# Fitting a nanobody to the strands of a thioesterase domain

A tyrosine lies on an exposed strand of our target, a thioesterase domain-containing protein from Clostridia. Around its ring, nonpolar side chains mingle with lysines and glutamates.

Target sequence: MKAINGGIDKKLFEELLKINRSTNFHQLIGVHVAELGKGYAVTKMEIEEKHLNPFGIAHGGVLFSLMDITMGMAARTVGKQVVTLEMNINYVSPANLVDKVKAIGKIVHAGNKTTVAVCEAYTEEGRLLAVARETFFNM

Starting nanobody: QVQLQESGGGLVQAGGSLRLSCVASGRTSNLFPSVWFRQAPGKERKFVAAISDGETYYAESVKGRFTISRDNAKNTVHLQMNSLKPEDTAVYYCHSIKFGSADTYWGKGTQVTVSS

This is the structural model for those sequences.
């Protein structure tokens, strides 16, 4: 499926898609960009065996990474180059092998020095997996 | 479950105006953002305008001619299209994302045809 440009600069849109494809950690997780627009990003991934913890559900670090990437992309859509200051995540249900996961990130504050985003991750069937908030430093 | 339905398309002469509407029905809480796209025959779907939290954004090709607005009481988003040109001819789609579910939503589209 081709990623949707929801109203950001064409050059930035293509750059963010390229960064995602060329970043080894993003590819290790298996992140795909579904949509980018001003102040938001939608990503997706599928839970594979390499993502599982010792109990056979997705490792918490997997959803953390997906959601961090998603919120970081959302910050880029409002013109911010960012590094993480703090991220908080609550896991509300397990992601299982072969689950298809969608994360939706939204900027809630875009200041001079900091940017704040929220993110939710779901299975494609609509089950809430995790909620997160992240504060970035603007570089 | 959300359904998006566009209306207000039609045939209009160049220089004319049309007002498109997108009505959201079903479980519409937490829809964000509201975006208009358009697709000309044989072309890819392109961004037109968006409204989110009172902020509006426009494709360069429509700035100054199109105005997006929202009527929260009616769960309706409008696209006022003025000074229409033949290159505005397309099917216009509304699109939204529901924060609180996995789903993204598209309307079925409304045809706008601008004759010279």
């Amino acid at each position: 499926m081709k990623a949707i440009n929801g109203g950001i600069d064409k050059k930035l849109f293509e750059e963010l898609l390229k960064i995602n494809r060329s970043t080894n950690f993003h590819q290790l997780i298996g992140v795909h960009v579904a949509e980018l627009g001003k102040g938001y990003a939608v990503t997706k991934m599928e839970i594979e065996e390499k993502h599982l913890n010792p109990f056979g559900i997705a490792h918490g670090g997997v959803l953390f990474s997906l959601m961090d990437i998603t919120m970081g992309m959302a910050a880029r859509t409002v013109g911010k180059q960012v590094v993480t200051l703090e991220m908080n995540i609550n896991y509300v249900s397990p992601a299982n092998l072969v689950d298809k996961v969608k994360a939706i990130g939204k900027i809630v504050h875009a200041g001079n020095k900091t940017t704040v985003a929220v993110c939710e991750a779901y299975t494609e069937e609509g089950r809430l997996l995790a909620v997160a908030r992240e504060t970035f430093f603007n570089m | 479950q959300v359904q998006l339905q566009e209306s207000g398309g039609g045939l209009v002469q160049a220089g004319g105006s049309l007002r498109l509407s997108c009505v959201a029905s079903g479980r519409t809480s937490n829809l964000f953002p509201s975006v208009w796209f358009r697709q000309a025959p044989g072309k890819e779907r392109k961004f037109v305008a968006a409204i989110s939290d009172g902020e509006t954004y426009y494709a360069e090709s429509v700035k100054g001619r199109f105005t997006i607005s929202r009527d929260n009481a009616k769960n309706t988003v409008h696209l006022q299209m003025n000074s229409l040109k033949p290159e505005d001819t397309a099917v216009y789609y509304c699109h939204s994302i529901k924060f609180g579910s996995a789903d993204t939503y598209w309307g079925k589209g409304t045809q706008v045809t601008v004759s010279s």

Every structure and binding outcome here is computed, not measured. Numbering runs sequentially along each chain rather than by an antibody scheme. Each variant is built from and compared with the best design so far, the parent.

## CDR3 and the strands beneath it

D53E/F99Y alters the binder's salt bridge to target K106 and a ring lying against target I104, K106, V118, C119 and E120. The variant shows essentially unchanged predicted binding, so the parent stays. E53 finds no steady partner, while Y99 keeps the ring's contacts and hydrogen bonds to the backbone of C119 and E120. Loss and gain may cancel.

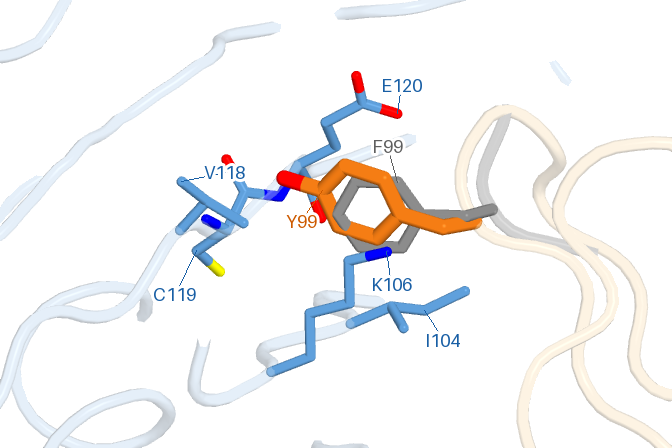
F99Y beside target I104, K106 and E120, with the old side chain gray, the new one orange and target residues blue. Dashes in these pictures mark polar contacts in a single prediction; only those that persist from model to model count as bonds in the text.

H95K/F99R/A102Y changes that same ring, a histidine hydrogen bonded to target E35, and an alanine touching target K102, Y122 and E124. Under these mutations, predicted affinity moves sharply downward. The binder cannot be placed reliably, so there are no new contacts to explain why.

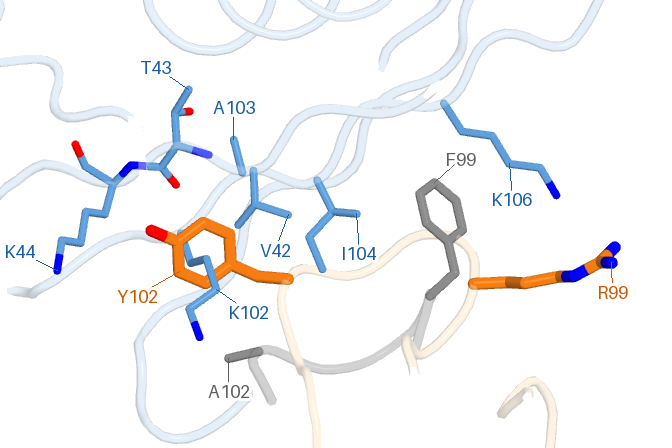
A102Y and F99R laid onto the parent's pose, near target K44, K102, I104 and K106.

D103Y/T104D replaces two residues that graze target K102, the first also brushing E124. With this pair, modelled binding comes out stronger, and the variant becomes the parent. Y103 remains peripheral, while D104 forms a salt bridge with K102. That attraction plausibly outweighs repulsion from nearby target E35, though neither mutation is tested alone.

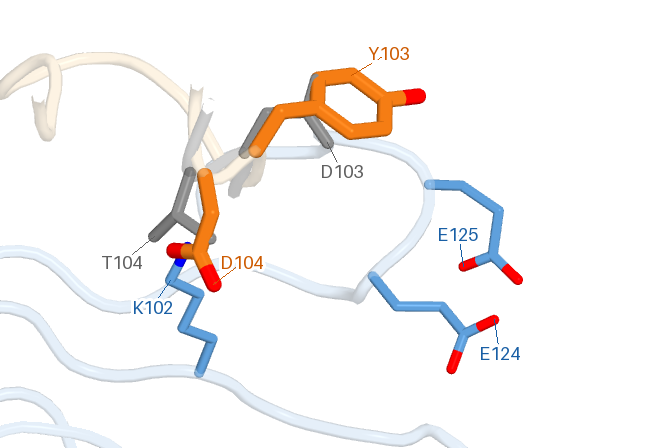
D103Y and T104D with target K102, E124 and E125.

## Around target Y40

F32L/S101V swaps a CDR1 ring resting on target Y40 and K106, and a CDR3 serine skimming target I104 and Y122. This binder is a far weaker predicted hit than the parent. L32 keeps both partners and the V101 backbone bonds to Y122, so the contacts leave the drop unexplained.

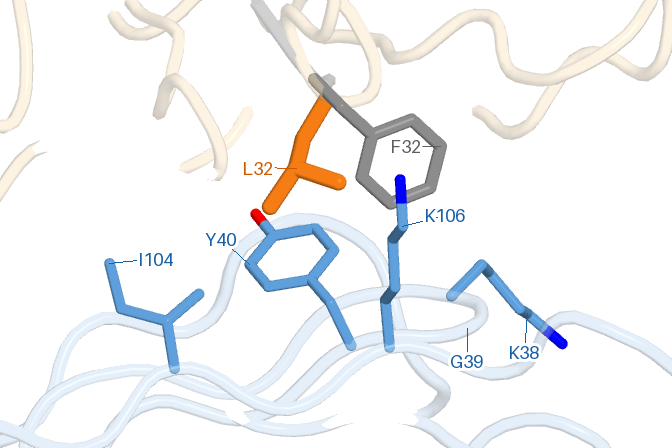
F32L near target Y40, I104 and K106.

D53G/T56I/I97L changes two CDR2 residues with no steady contact in this parent, plus a CDR3 isoleucine touching target E35, Y40 and I104. If the binder takes these mutations, its complex is expected to form more readily, and all three carry forward. L97 meets target Y40 and V42, binder S52 gains a hydrogen bond to the target's K38 backbone, and binder D104 no longer sits near E35. The binder may settle more comfortably as a whole.

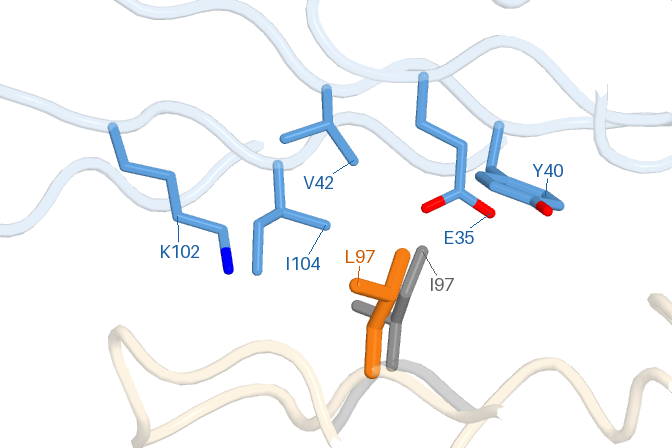
I97L among target E35, Y40, V42 and I104.

L97F/G100A enlarges that leucine on Y40 and V42, and a glycine whose backbone bonds to target E120 and Y122. Adding the pair should make binding much weaker. F97 additionally reaches target E35 and I104, and A100 keeps the backbone bonds. Extra contact may mean crowding, or the loop may need glycine's flexibility.

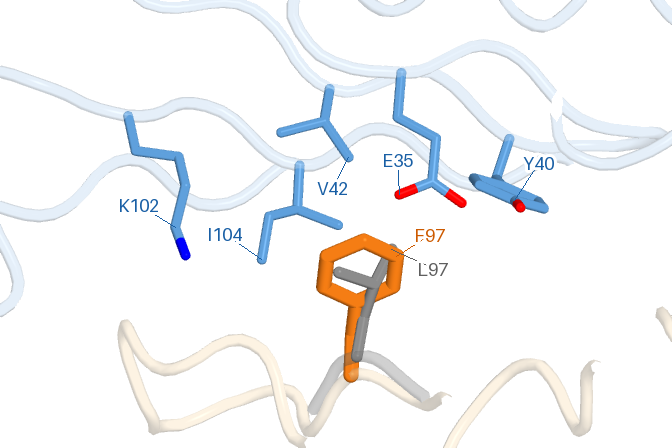
L97F with target E35, Y40, V42 and I104.

P33N/L97R/D104S replaces a CDR1 proline and the leucine, both against target Y40, and the aspartate paired with target K102. The variant shows far poorer predicted binding. No dependable arrangement emerges, although polar replacements beside Y40 and removal of the acid could both cost something.

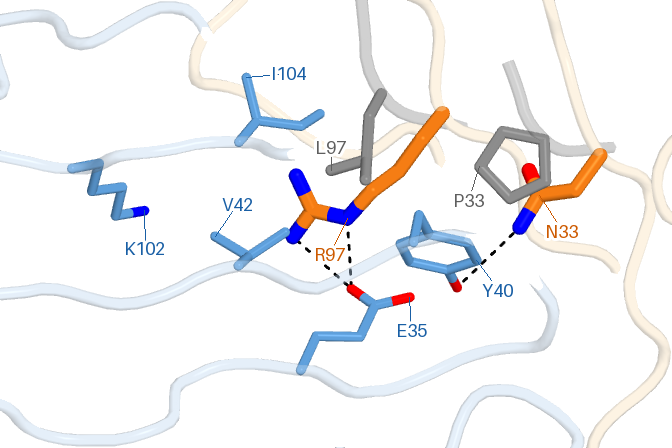
L97R and P33N near target E35, Y40 and V42.

F32W/P33L alters two neighbors on target Y40, with F32 also reaching target I104 and K106. Under this pair, computed affinity moves downward. Both still meet Y40, but W32 loses I104 and binder L97 loses target V42. Bulkier side chains may hold the surfaces apart.

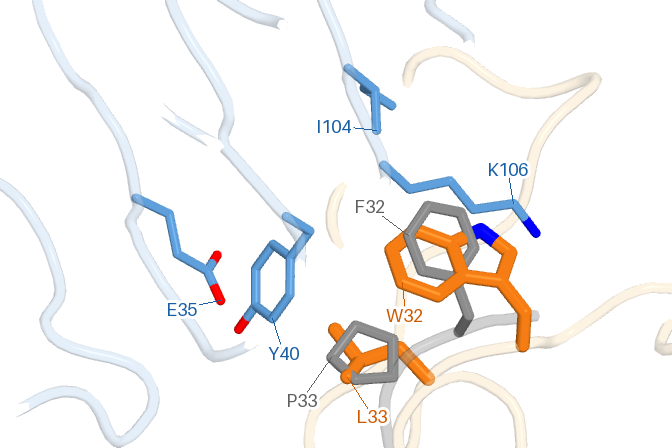
F32W and P33L beside target Y40, I104 and K106.

## The CDR3 tip and its flanks

S101G/D104E trims the serine grazing target I104 and Y122 and lengthens the acid paired with target K102. With these mutations, predicted binding comes out weaker than the parent's. E104 keeps the salt bridge but approaches negatively charged target E35, and binder A102 loses its backbone bond to K102. Repulsion and a looser loop are both plausible causes.

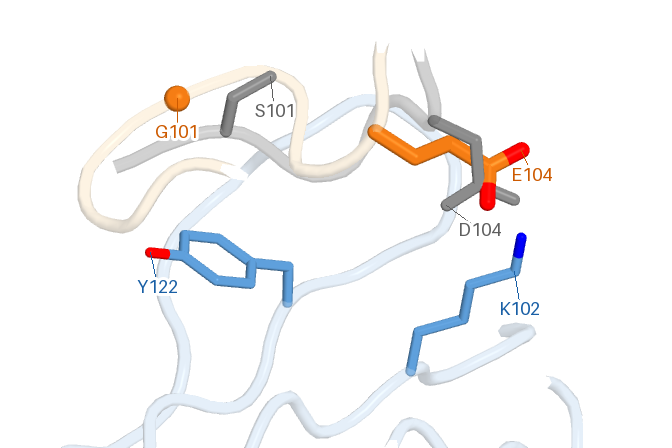
S101G and D104E with target K102 and Y122.

Y57R/F99I/Y103F changes three aromatics: Y57 on target K38, F99 across target I104, K106, V118 and E120, and Y103 skimming target K102, E124 and E125. The result is a much weaker predicted hit. R57 bonds to the target's G7 backbone but puts positive charge beside K38. I99 retains only K106, F103 stays peripheral, and binder G100 loses its bond to target Y122. Isoleucine, branched near the backbone, may lack the necessary reach.

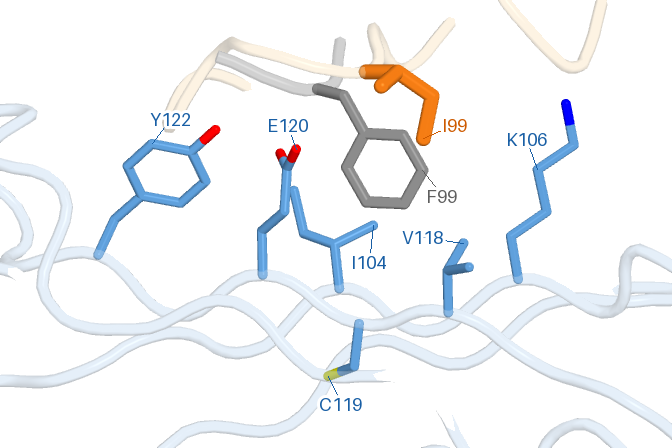
F99I near target I104, K106, V118 and E120.

Y57N/F99M revisits the tyrosine on K38 and the phenylalanine spanning those strands. If the binder undergoes both mutations, the complex is predicted to form more readily, making this the parent. M99 reaches target I104, K106, C119 and E120, while N57 only brushes target G7 and K38. Binder E55 gains a salt bridge to K38 and A102 meets target G126, although L97 loses target V42. Flexible methionine may preserve the ring's reach while the smaller asparagine makes room for E55.

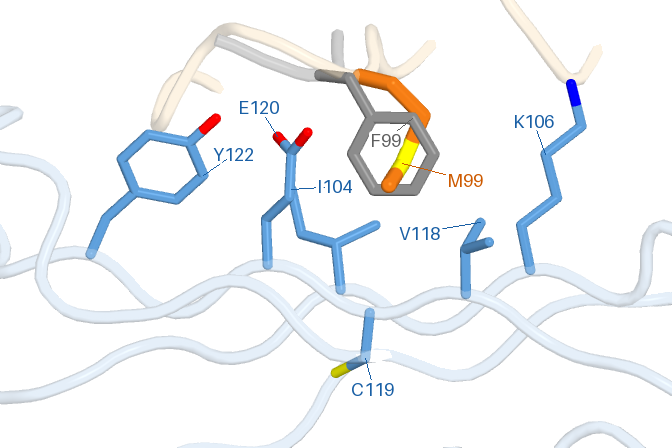
F99M with target I104, K106, C119 and E120.

## The edges at target K38 and Y122

F32D/E55F replaces the ring on target Y40 and K106 and the CDR2 glutamate paired with K38. Adding these mutations should weaken binding. D32 forms a salt bridge with K106 but leaves Y40. F55 touches target K38, G39, V78 and I107 without the charge pairing, and binder E44 loses its bridge to target K2. The new contacts apparently fail to repay those losses.

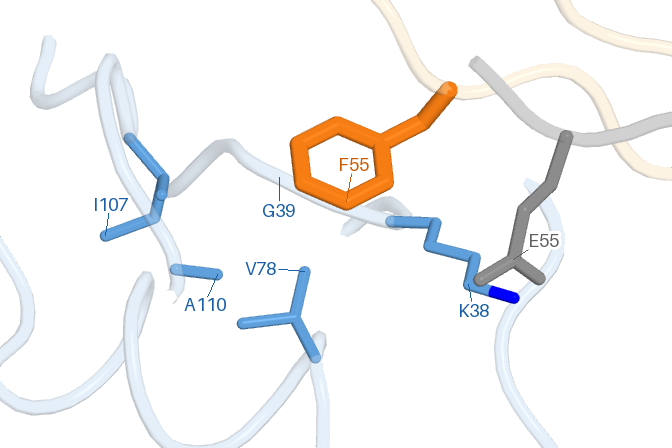
E55F among target K38, G39, V78 and I107.

N57K/A102Y changes the asparagine brushing target G7 and K38, and the alanine that nestles against target Y122 and G126 while its backbone bonds to K102. The variant shows much poorer computed binding. K57 brings like charge near K38, which binder S52 releases. Y102 keeps the backbone bond but trades Y122 and G126 for target T123 and E124. Either disruption could be responsible.

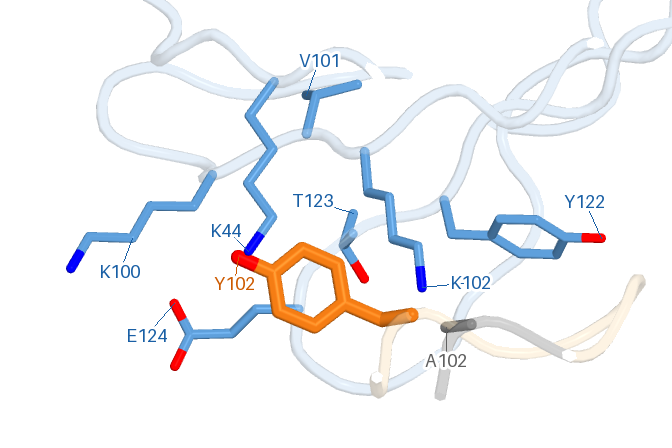
A102Y near target K102, Y122, T123 and E124.

P33Y/A102Y pairs the same alanine replacement beside Y122 with a change to the proline on target Y40. Under this combination, predicted affinity falls steeply. Y33 keeps Y40 and bonds to the target's G6 backbone. Y102 again leaves Y122, spreading toward target K44, K100 and V101, while binder S52 and E55 lose packing against K38. Tyrosine may be too large at 102, though it is never tested alone.

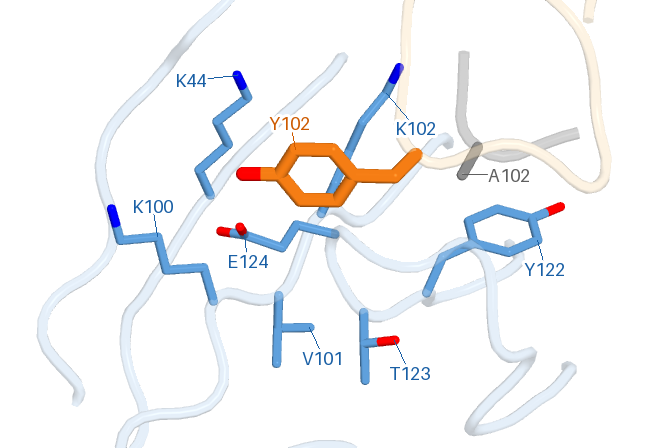
A102Y with target K44, K100, V101 and Y122.

N57A/Y103E alters two lightly engaged residues, one near target G7 and K38, the other near target K102 and E125. With this pair, modelled binding comes out weaker. A57 rests on G7 and E103 merely grazes K102, but S52 loses its hydrogen bond to K38, and both S52 and E55 stop packing there. A looser CDR2 grip may account for the decline.

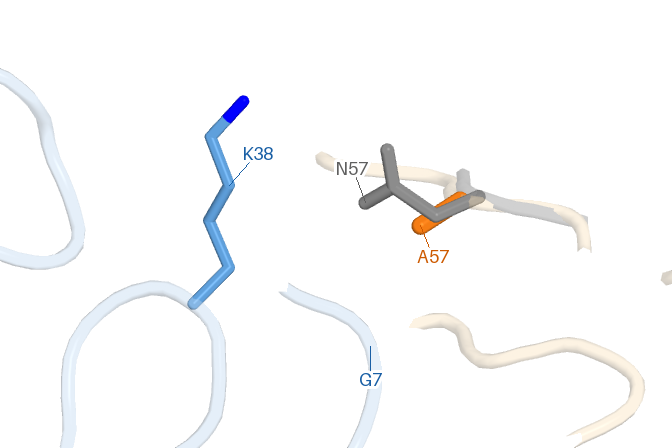
N57A beside target G7 and K38.

S52L/M99V/A102G changes the serine bonded to K38, the methionine spanning target I104, K106, C119 and E120, and the alanine against Y122 and G126. This binder is a far weaker predicted hit than the parent. L52 shifts to target G39, V99 only skims E120 and Y122, and G102 keeps just its backbone bond. Binder E55 also loses K38. Reduced contact in both loops probably adds up.

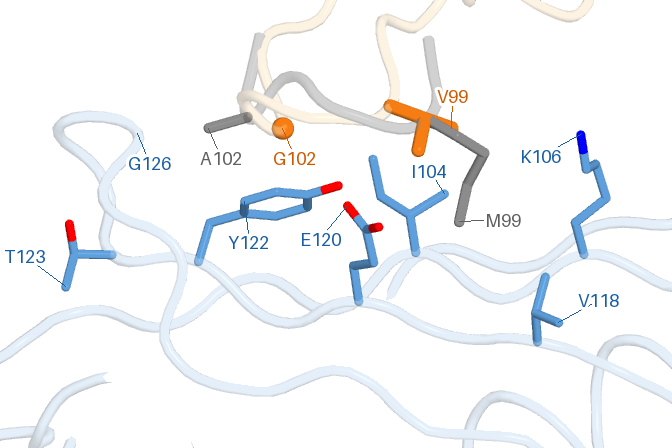
M99V and A102G near target I104, E120, Y122 and G126.

## The whole interface

The best design carries D53G/T56I/Y57N/I97L/F99M/D103Y/T104D. Its predicted binding is far better than the starting nanobody's, and its interface is confidently modelled.

Final sequence: QVQLQESGGGLVQAGGSLRLSCVASGRTSNLFPSVWFRQAPGKERKFVAAISGGEINYAESVKGRFTISRDNAKNTVHLQMNSLKPEDTAVYYCHSLKMGSAYDYWGKGTQVTVSS

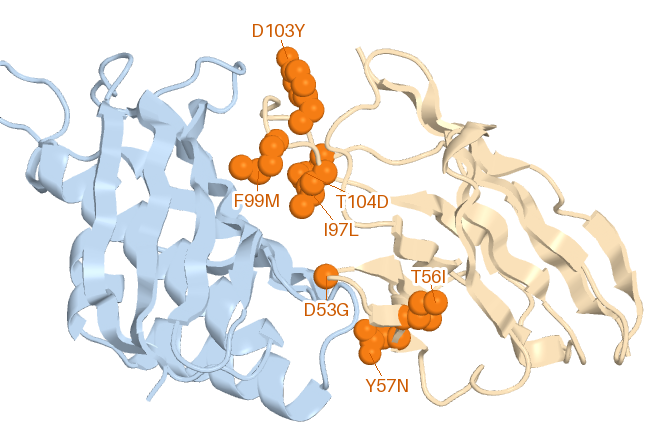
The final complex, with the target pale blue, the binder pale orange and side chains that differ from the start as orange spheres.

The predictions favor moderately sized nonpolar side chains around target Y40, supplied by binder F32, P33 and L97. At binder 99, they favor methionine or an aromatic ring that reaches across target I104, K106 and E120. A compact G100, S101 and A102 tip supplies backbone hydrogen bonds to target E120, Y122 and K102.

At the edges, they favor binder D104 facing target K102, and binder S52 and E55 holding target K38, with neutral N57 nearby. Binder H95 bonds to target E35, while framework F37, E44 and F47, never varied, meet the target's N-terminal stretch.

The predictions disfavor extra bulk or charge around Y40, short branched residues at binder 99, tyrosine at 102 and positive charge at 57. Because every variant combines mutations, these single-position preferences remain inferences.